The surface this binder covers combines a largely hydrophobic helix and tail at the target's C-terminal end, parts of a long loop, and a helix near the N-terminus. The target is the CI repressor from Haliscomenobacter, or possibly one domain of it, and the binder is a 74-residue minibinder with three helices. All structures and outcomes here come from computer prediction, with nothing measured at the bench.

Target sequence: MVDKGFAARLKILADALDLKQHNIYKDMKTSSARVSNVFNSVNNPSYEFLQSFLTAYPNVNINWLLTGEGEMLLNDNNVVREPDERKWNSADLRKRVDHIEAFLREKFKGF

Starting binder: SNLQEEIFNMLNDLQIQFQNVMAEEMMKGGKKEQKEASKKMKKARKKFKKIKKKYEKGEELSPKDIREFLRAVQ

Predicted starting complex, target first:
């Protein structure tokens, strides 16, 4: 059975990273057909597809891609899973923006 | 400087979290909500790219560019 949820999440991820399928199959060093078939839910992703994909895009959270759990993108240089396990919402974003604006008004001349 | 790096790290983290929040909206929303979230993701990415380019060149970050980015993620 083909998991349509994977393809839907893959499309969201590609949009977020501003990636077209040609960017993806070139970055993965694979065929256009292999990428297209996964995007269009013709095939489930193979183990080899996932290995190549995550090698090309190490900031992607594989748990999110496979299950929807957690957040789509990892938030550090070391690809650590633990720091942001709770999903953010719009209120969290607004609080963070307010914090950053306050910091800049205090520390960054001209802001 | 340490200040420029700290600012960039804060904005980079915000960009990632914004993309994560928009992804959730796309997963939960209907067709209209998905299109709106996609537009917001693209706009924020464009504004952040301008900031990132200056940072990578070692140039002082622009307050105007930062204000535009912060507005795009709200």
């Amino acid at each position: 059975m083909v998991d349509k949820g994977f393809a839907a999440r893959l499309k969201i991820l590609a949009d977020a990273l501003d990636l077209k399928q040609h960017n993806i199959y070139k970055d993965m060093k694979t065929s256009s057909a292999r990428v297209s078939n996964v995007f269009n839910s013709v095939n489930n992703p193979s183990y080899e597809f996932l290995q190549s994909f995550l090698t090309a895009y190490p900031n992607v959270n594989i748990n999110w891609l496979l299950t929807g759990e957690g957040e789509m993108l990892l938030n550090d240089n070391n690809v650590v899973r633990e720091p942001d396990e709770r999903k953010w919402n719009s209120a969290d974003l607004r609080k963070r923006v307010d914090h950053i604006e306050a910091f800049l008004r205090e520390k960054f001349k001209g802001f | 400087s340490n200040l420029q790096e700290e600012i960039f790290n804060m904005l980079n983290d915000l960009q990632i979290q914004f993309q994560n929040v928009m992804a959730e909206e796309m997963m939960k929303g209907g067709k209209k909500e998905q299109k709106e979230a996609s537009k917001k993701m693209k706009k924020a990415r464009k504004k952040f790219k301008k900031i990132k380019k200056k940072y990578e060149k070692g140039e002082e970050l622009s307050p105007k560019d930062i204000r535009e980015f912060l507005r795009a993620v709200q």

Every change is made in the binder. Each mutant is built on the running best and compared with it, beginning with the starting design.

Q: What does Glu24Asp, in the binder's first helix, do?

A: Predicted binding is about the same, and the change is not kept. Glu24 lies against target Lys87 and forms a salt bridge with it. The shorter aspartate gives up the packing but keeps the charge pair, which suggests that the extra length adds little.

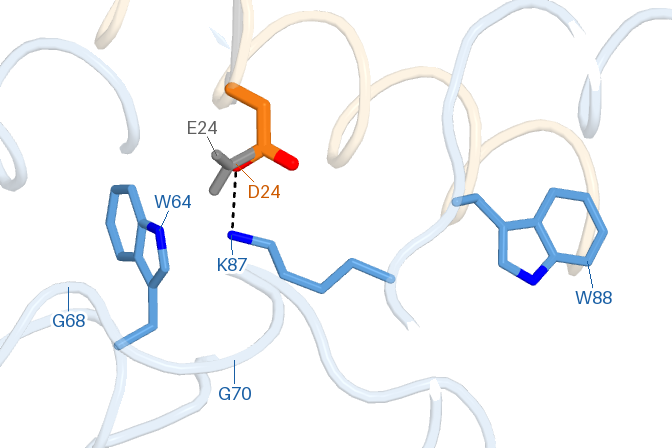
Glu24Asp with target Lys87 and Trp88, showing the old side chain in gray, the new one in orange and target residues in blue. Each close-up shows one of several predicted models, with close polar atoms joined by dashes; a bond that most other predictions lack is treated as absent in the text.

Q: How do Leu3Ile and Met26Leu in the first helix fare alongside Ile66Val and Leu70Ala in the third?

A: This mutant ranks far lower and is dropped. Leu70 sits among target Val97, Ile100, Glu101 and Phe111, whereas alanine only grazes Val97. Position 66 trades target Phe108 and Phe111 for Leu104, position 3 lets go of Phe103, Lys107 and Phe108, and position 26 stays on Ile12. Thinner hydrophobic cover of the target's C-terminal end is the likely cost, though no single change can be blamed.

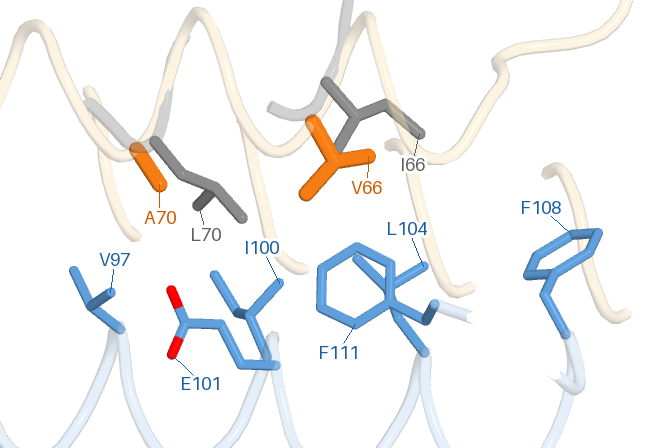
Leu70Ala and Ile66Val with target Val97, Ile100, Leu104, Phe108 and Phe111.

Q: What happens with Asn20Ile, in the first helix?

A: Predicted binding is much weaker, so asparagine stays. Asn20 rests against target Glu71 and Leu73 and hydrogen-bonds to the backbone of Met72 and Leu73. Isoleucine's side chain cannot make such bonds and meets target Trp88 instead. Binder Ile16 also loses its contacts with this loop, and binder Asp13 its hydrogen bond to target Asn75. The small amide appears to hold the loop by satisfying its exposed backbone.

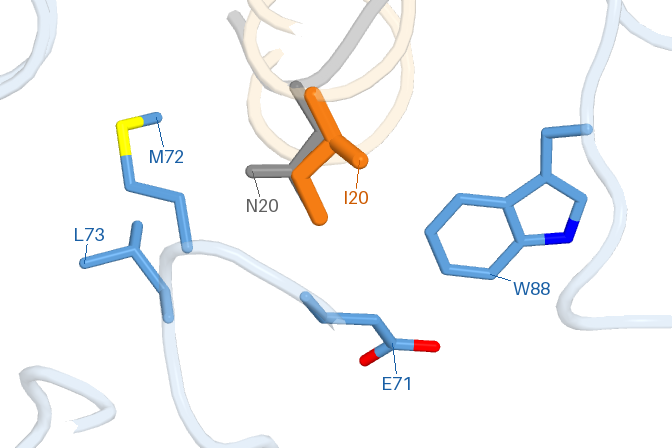
Asn20Ile with target Glu71, Met72, Leu73 and Trp88.

Q: And Gln74Leu, at the binder's last residue?

A: It comes out level in the prediction and is not adopted. Leucine keeps glutamine's contact with target Val97 and adds Arg94, while binder Leu70 loses target Phe111. Chain ends are often mobile, so extra packing here may be worth little.

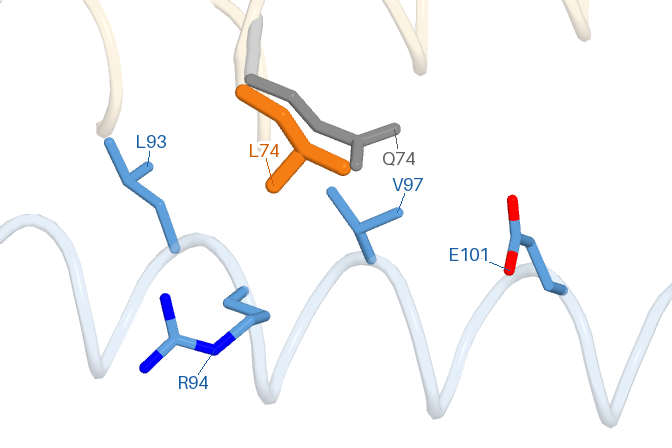
Gln74Leu with target Leu93, Arg94, Val97 and Glu101.

Q: What comes of combining Glu24Asp, the third-helix changes Pro63Val and Val73Met, and Gln74Gly?

A: The ranking hardly moves, and the running best stands. Asp24 retains the salt bridge to target Lys87, and Val63 covers target Phe108, Gly110 and Phe111 as proline does. Glycine gives up target Val97, but the longer Met73 now reaches it fully, so one may compensate for the other.

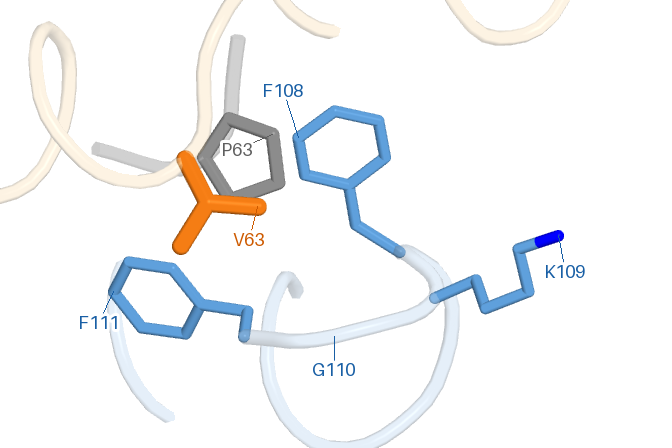
Pro63Val with target Phe108, Lys109, Gly110 and Phe111.

Q: Does Pro63Lys make a difference?

A: Predicted binding is essentially unchanged, and proline remains. Lysine lies along the same target tail residues and adds a hydrogen bond to the backbone of Lys109, while binder Leu70 slips off target Phe111. Proline, valine and lysine all offer aliphatic carbons, which may be all this spot needs.

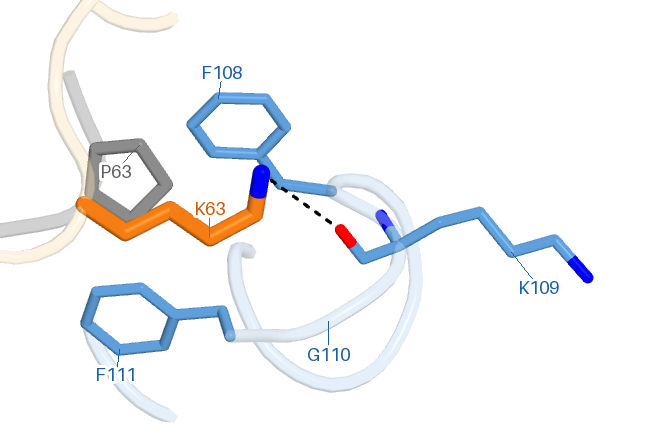
Pro63Lys with the target tail from Phe108 to Phe111.

Q: How does Gln17Trp, midway along the first helix, turn out?

A: It comes out behind in the prediction and is discarded. Glutamine touches target Trp88, and tryptophan extends to Leu93 and Arg96 as well. However, binder Leu14, Phe18 and Val21 lose their contacts with target Val97, Leu93 and Asn89, respectively. The bulky ring seems to gain its place at its neighbours' expense.

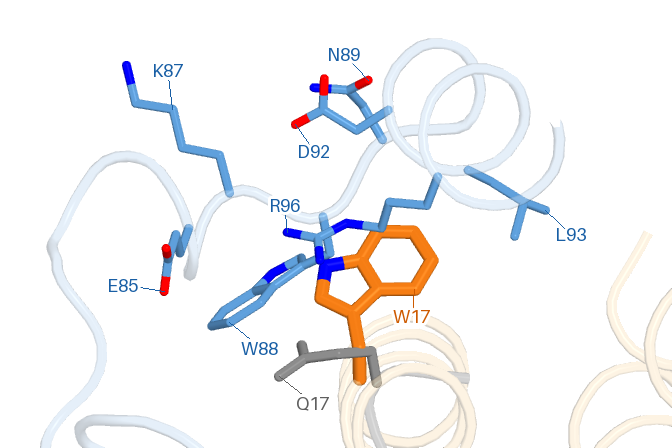
Gln17Trp with target Trp88, Asn89, Leu93 and Arg96.

Q: What about Asp13Thr, Ile16Phe, Ala23Glu and Met26Trp, all in the first helix?

A: Together they make predicted binding far weaker, and none is kept. Position 13 loses its hydrogen bond to target Asn75, and position 16 leaves Leu73 and Asn75 for Arg81. Position 23 moves from target Met72 to Ile12 and Trp64, and position 26 from Ile12 to Ala8. Binder Asn20, though unchanged, loses its backbone hydrogen bonds. The combination probably disturbs the fit against the target loop.

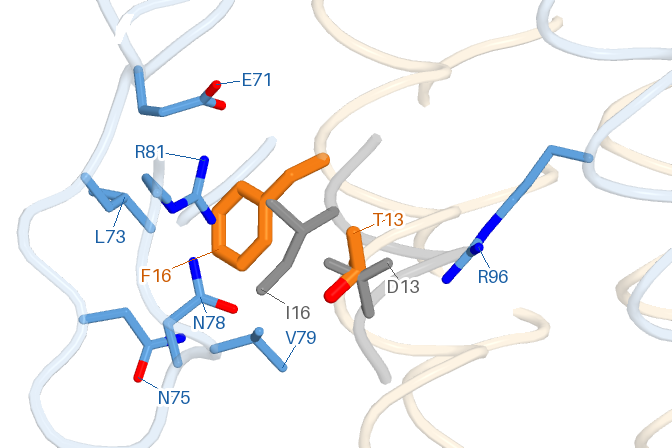
Ile16Phe and Asp13Thr with target Glu71, Leu73, Asn75 and Arg81.

Q: What is the effect of Gln74Trp at the chain's end?

A: The mutant ranks about even with the running best, which stays. Tryptophan leans on target Arg94 in place of Val97, apparently exchanging one peripheral contact for another of similar value.

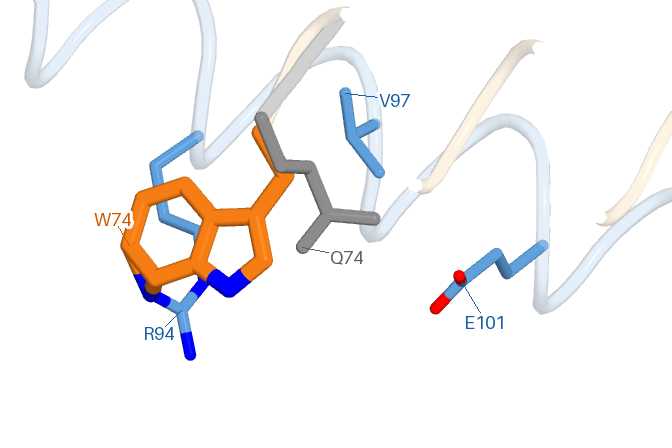
Gln74Trp with target Arg94, Val97 and Glu101.

Q: Where do Ile16Val, Asn20His, the second-helix change Ser38Asn, and Gln74Ala leave the design?

A: They leave it far behind in the prediction and are set aside. His20 still touches target Glu71 and Leu73, and adds Trp88, but lacks asparagine's backbone hydrogen bonds. Val16 loses target Leu73, Asn38 loses serine's hydrogen bond to target Asp15, and Ala74 scarcely reaches target Val97. The causes cannot be separated, but the result fits the idea that position 20 needs asparagine's particular geometry.

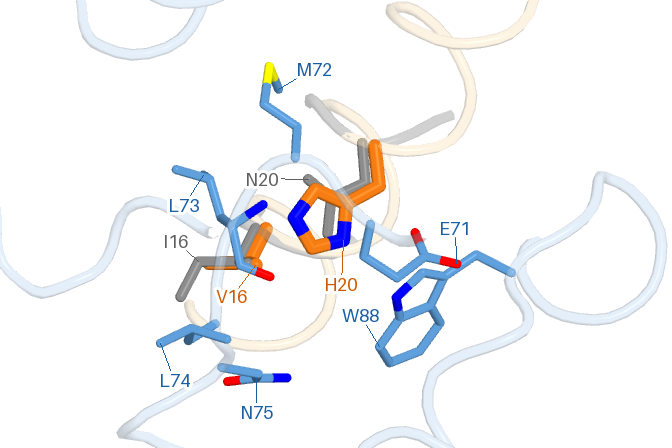
Asn20His and Ile16Val with target Glu71, Met72, Leu73, Asn75 and Trp88.

Q: What does Gln19Leu, in the first helix, do?

A: Predicted binding is much stronger, and this mutant becomes the running best. Glutamine only brushes target Ala16, Met72 and Leu73, whereas leucine settles against Ala16 and Leu73. A nonpolar side chain plausibly suits this greasy patch between the target's N-terminal helix and its loop better than an amide does. Elsewhere, binder Met41 gains target Asp15, and binder Asp13 loses its hydrogen bond to target Asn75.

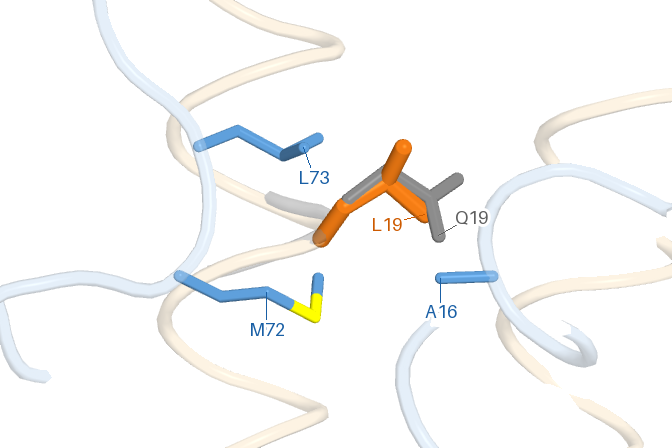
Gln19Leu with target Ala16, Met72 and Leu73.

Q: With Leu19 in place, how does Met41Gln in the second helix fare?

A: It ranks about the same and is not carried forward. Glutamine keeps methionine's contact with target Ala16 but not Asp15, and the bond from binder Asp13 to target Asn75 returns. These differences are presumably small or cancel out.

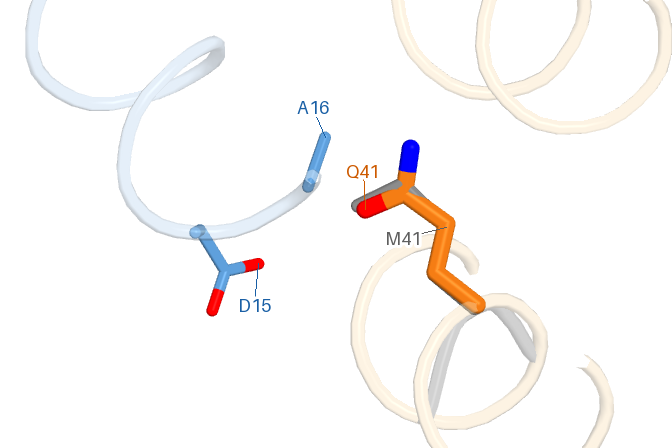
Met41Gln with target Asp15 and Ala16.

Q: What does Glu24Asp do on this background?

A: Again the prediction is level, and the running best is unchanged. Aspartate preserves the salt bridge to target Lys87 without glutamate's packing, so either acid seems to serve.

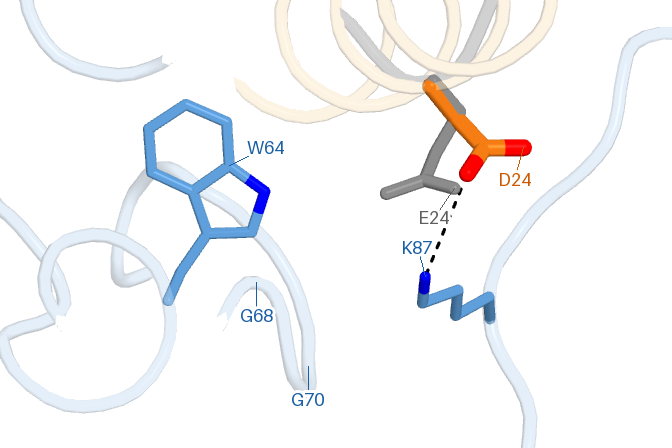
Glu24Asp with target Trp64, Gly68, Gly70 and Lys87.

Q: What follows from Leu3Tyr, Ile7Val, Met10Ala and Asn20Met along the first helix?

A: The mutant ranks far lower and is dropped. In the running best, Leu3, Ile7 and Met10 cover target Ile100, Phe103, Leu104 and Phe108, while Asn20 bonds to the loop backbone. The mutant cannot be placed reliably on the target, so there are no new contacts to interpret. Disturbing both regions at once is a plausible cause.

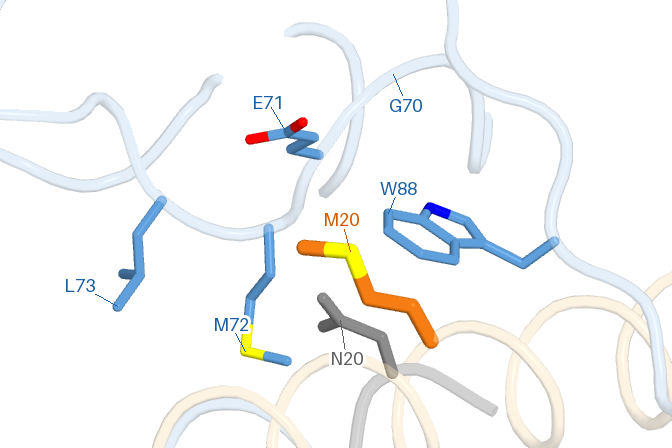
Asn20Met with target Glu71, Met72, Leu73 and Trp88.

Q: How about Leu14Ala, Leu19Ile and Glu24Leu in the first helix, plus Gln74Glu?

A: Predicted binding is far weaker, and the running best holds. Leu14 spans target Arg96, Val97 and Ile100, but alanine reaches only Arg96. Ile19 keeps target Leu73 and loses Ala16, Leu24 cannot pair with target Lys87, and Glu74 brings a negative charge close to target Glu101. Lost packing and poorer charge matching could both contribute.

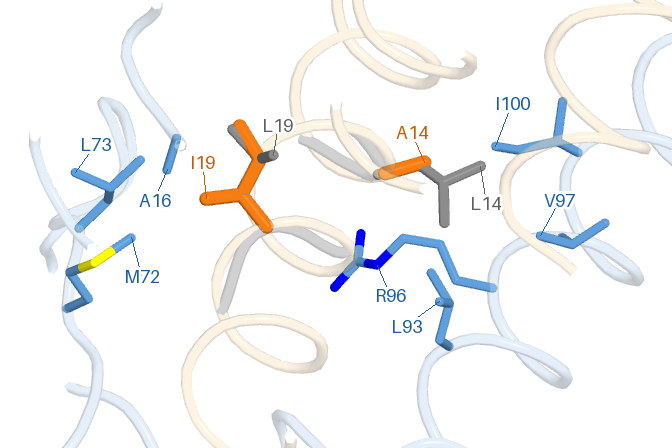
Leu14Ala and Leu19Ile with target Ala16, Leu73, Arg96, Val97 and Ile100.

Q: What happens with Asn2Ser, Met10Lys and Glu24Asp in the first helix and Ala37Lys in the second?

A: This mutant comes out ahead in the prediction, and all four changes enter the running best. The contacts do not readily explain why. Positions 2 and 37 have no lasting contact with the target before or after, and Asp24 keeps the usual salt bridge. Lys10 lies on target Ile100 and Phe103 as methionine does, but places its positive charge near target Arg96. Binder Glu60 gains target Phe108, while some packing is lost elsewhere. No single change can take the credit.

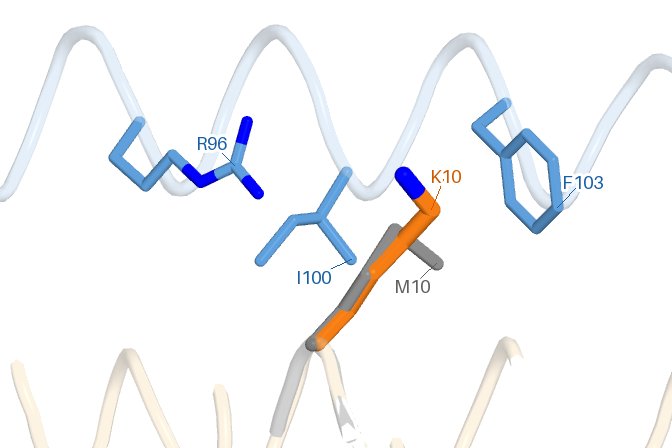
Met10Lys with target Arg96, Ile100 and Phe103.

Q: What if that position changes again, with Lys10Val?

A: Predicted binding stays about level, so lysine is retained. Valine removes the like-charge encounter with target Arg96 and keeps Ile100, but falls short of Phe103. Relief from repulsion may offset the lost packing, and lysine itself does not appear essential.

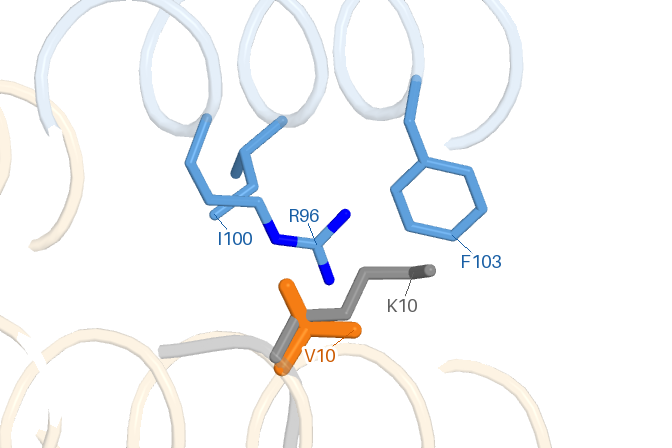
Lys10Val with target Arg96, Ile100 and Phe103.

Q: How does Leu14Glu, one helical turn further along, turn out?

A: It falls far behind in the prediction, and leucine stays. Glutamate forms a salt bridge with target Arg96 and still touches Ile100, but loses Val97, while binder Leu3 and Glu60 both lose target Phe108. Putting a charge into this hydrophobic patch probably costs more than the salt bridge returns.

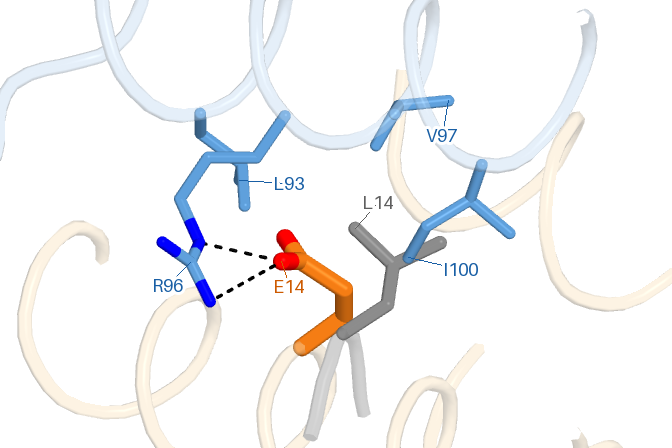
Leu14Glu with target Leu93, Arg96, Val97 and Ile100.

Q: Does Asn9Ser, in the first helix, make a difference?

A: It ranks about the same and is not taken up. Neither side chain keeps a stable contact with the target, which is consistent with the lack of effect.

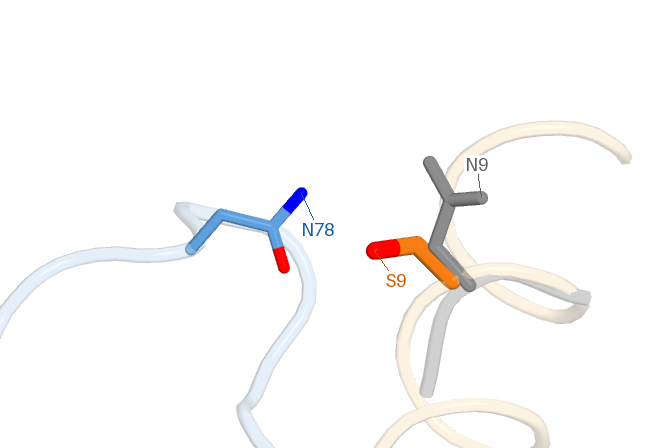
Asn9Ser with target Asn78.

The best design overall carries Gln19Leu together with Asn2Ser, Met10Lys, Glu24Asp and Ala37Lys. Its predicted binding is far stronger than the starting design's, and its interface is modelled with confidence.

Final binder: SSLQEEIFNKLNDLQIQFLNVMADEMMKGGKKEQKEKSKKMKKARKKFKKIKKKYEKGEELSPKDIREFLRAVQ

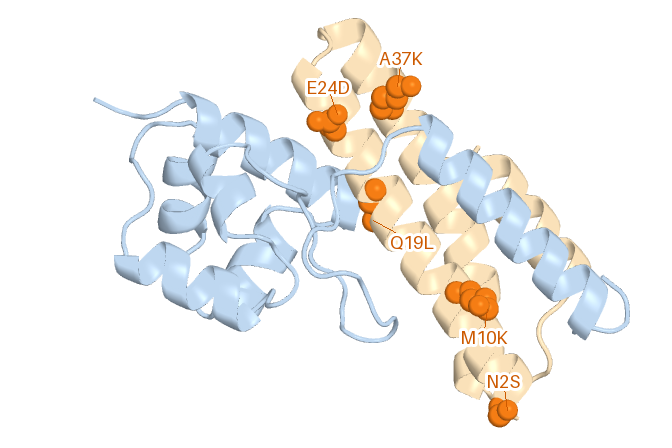
The whole final complex, with the target in pale blue, the binder in pale orange and side chains that differ from the start as orange spheres.

The predictions favor a binder that holds both the target's long loop and its hydrophobic C-terminal end. At the loop, adjacent binder positions need opposite chemistry: leucine at 19 to lie against target Leu73, and asparagine at 20 to hydrogen-bond to the backbone of target Met72 and Leu73. At the C-terminal end, they favor leucine at binder position 14, against target Val97 and Ile100. Full-sized hydrophobic side chains at binder positions 3, 7, 66 and 70 also look valuable, although that evidence comes only from combined changes.

There is more freedom elsewhere on the binder. Either acid at 24 pairs with target Lys87, position 10 accepts different side chains that reach target Ile100, and positions 63 and 74 tolerate varied replacements. The predictions argue against replacing binder Asn20, putting an acid at 14, crowding 17 with a large ring, or trimming several hydrophobic side chains together. A new contact is unlikely to help if it displaces the packing or backbone hydrogen bonds already there.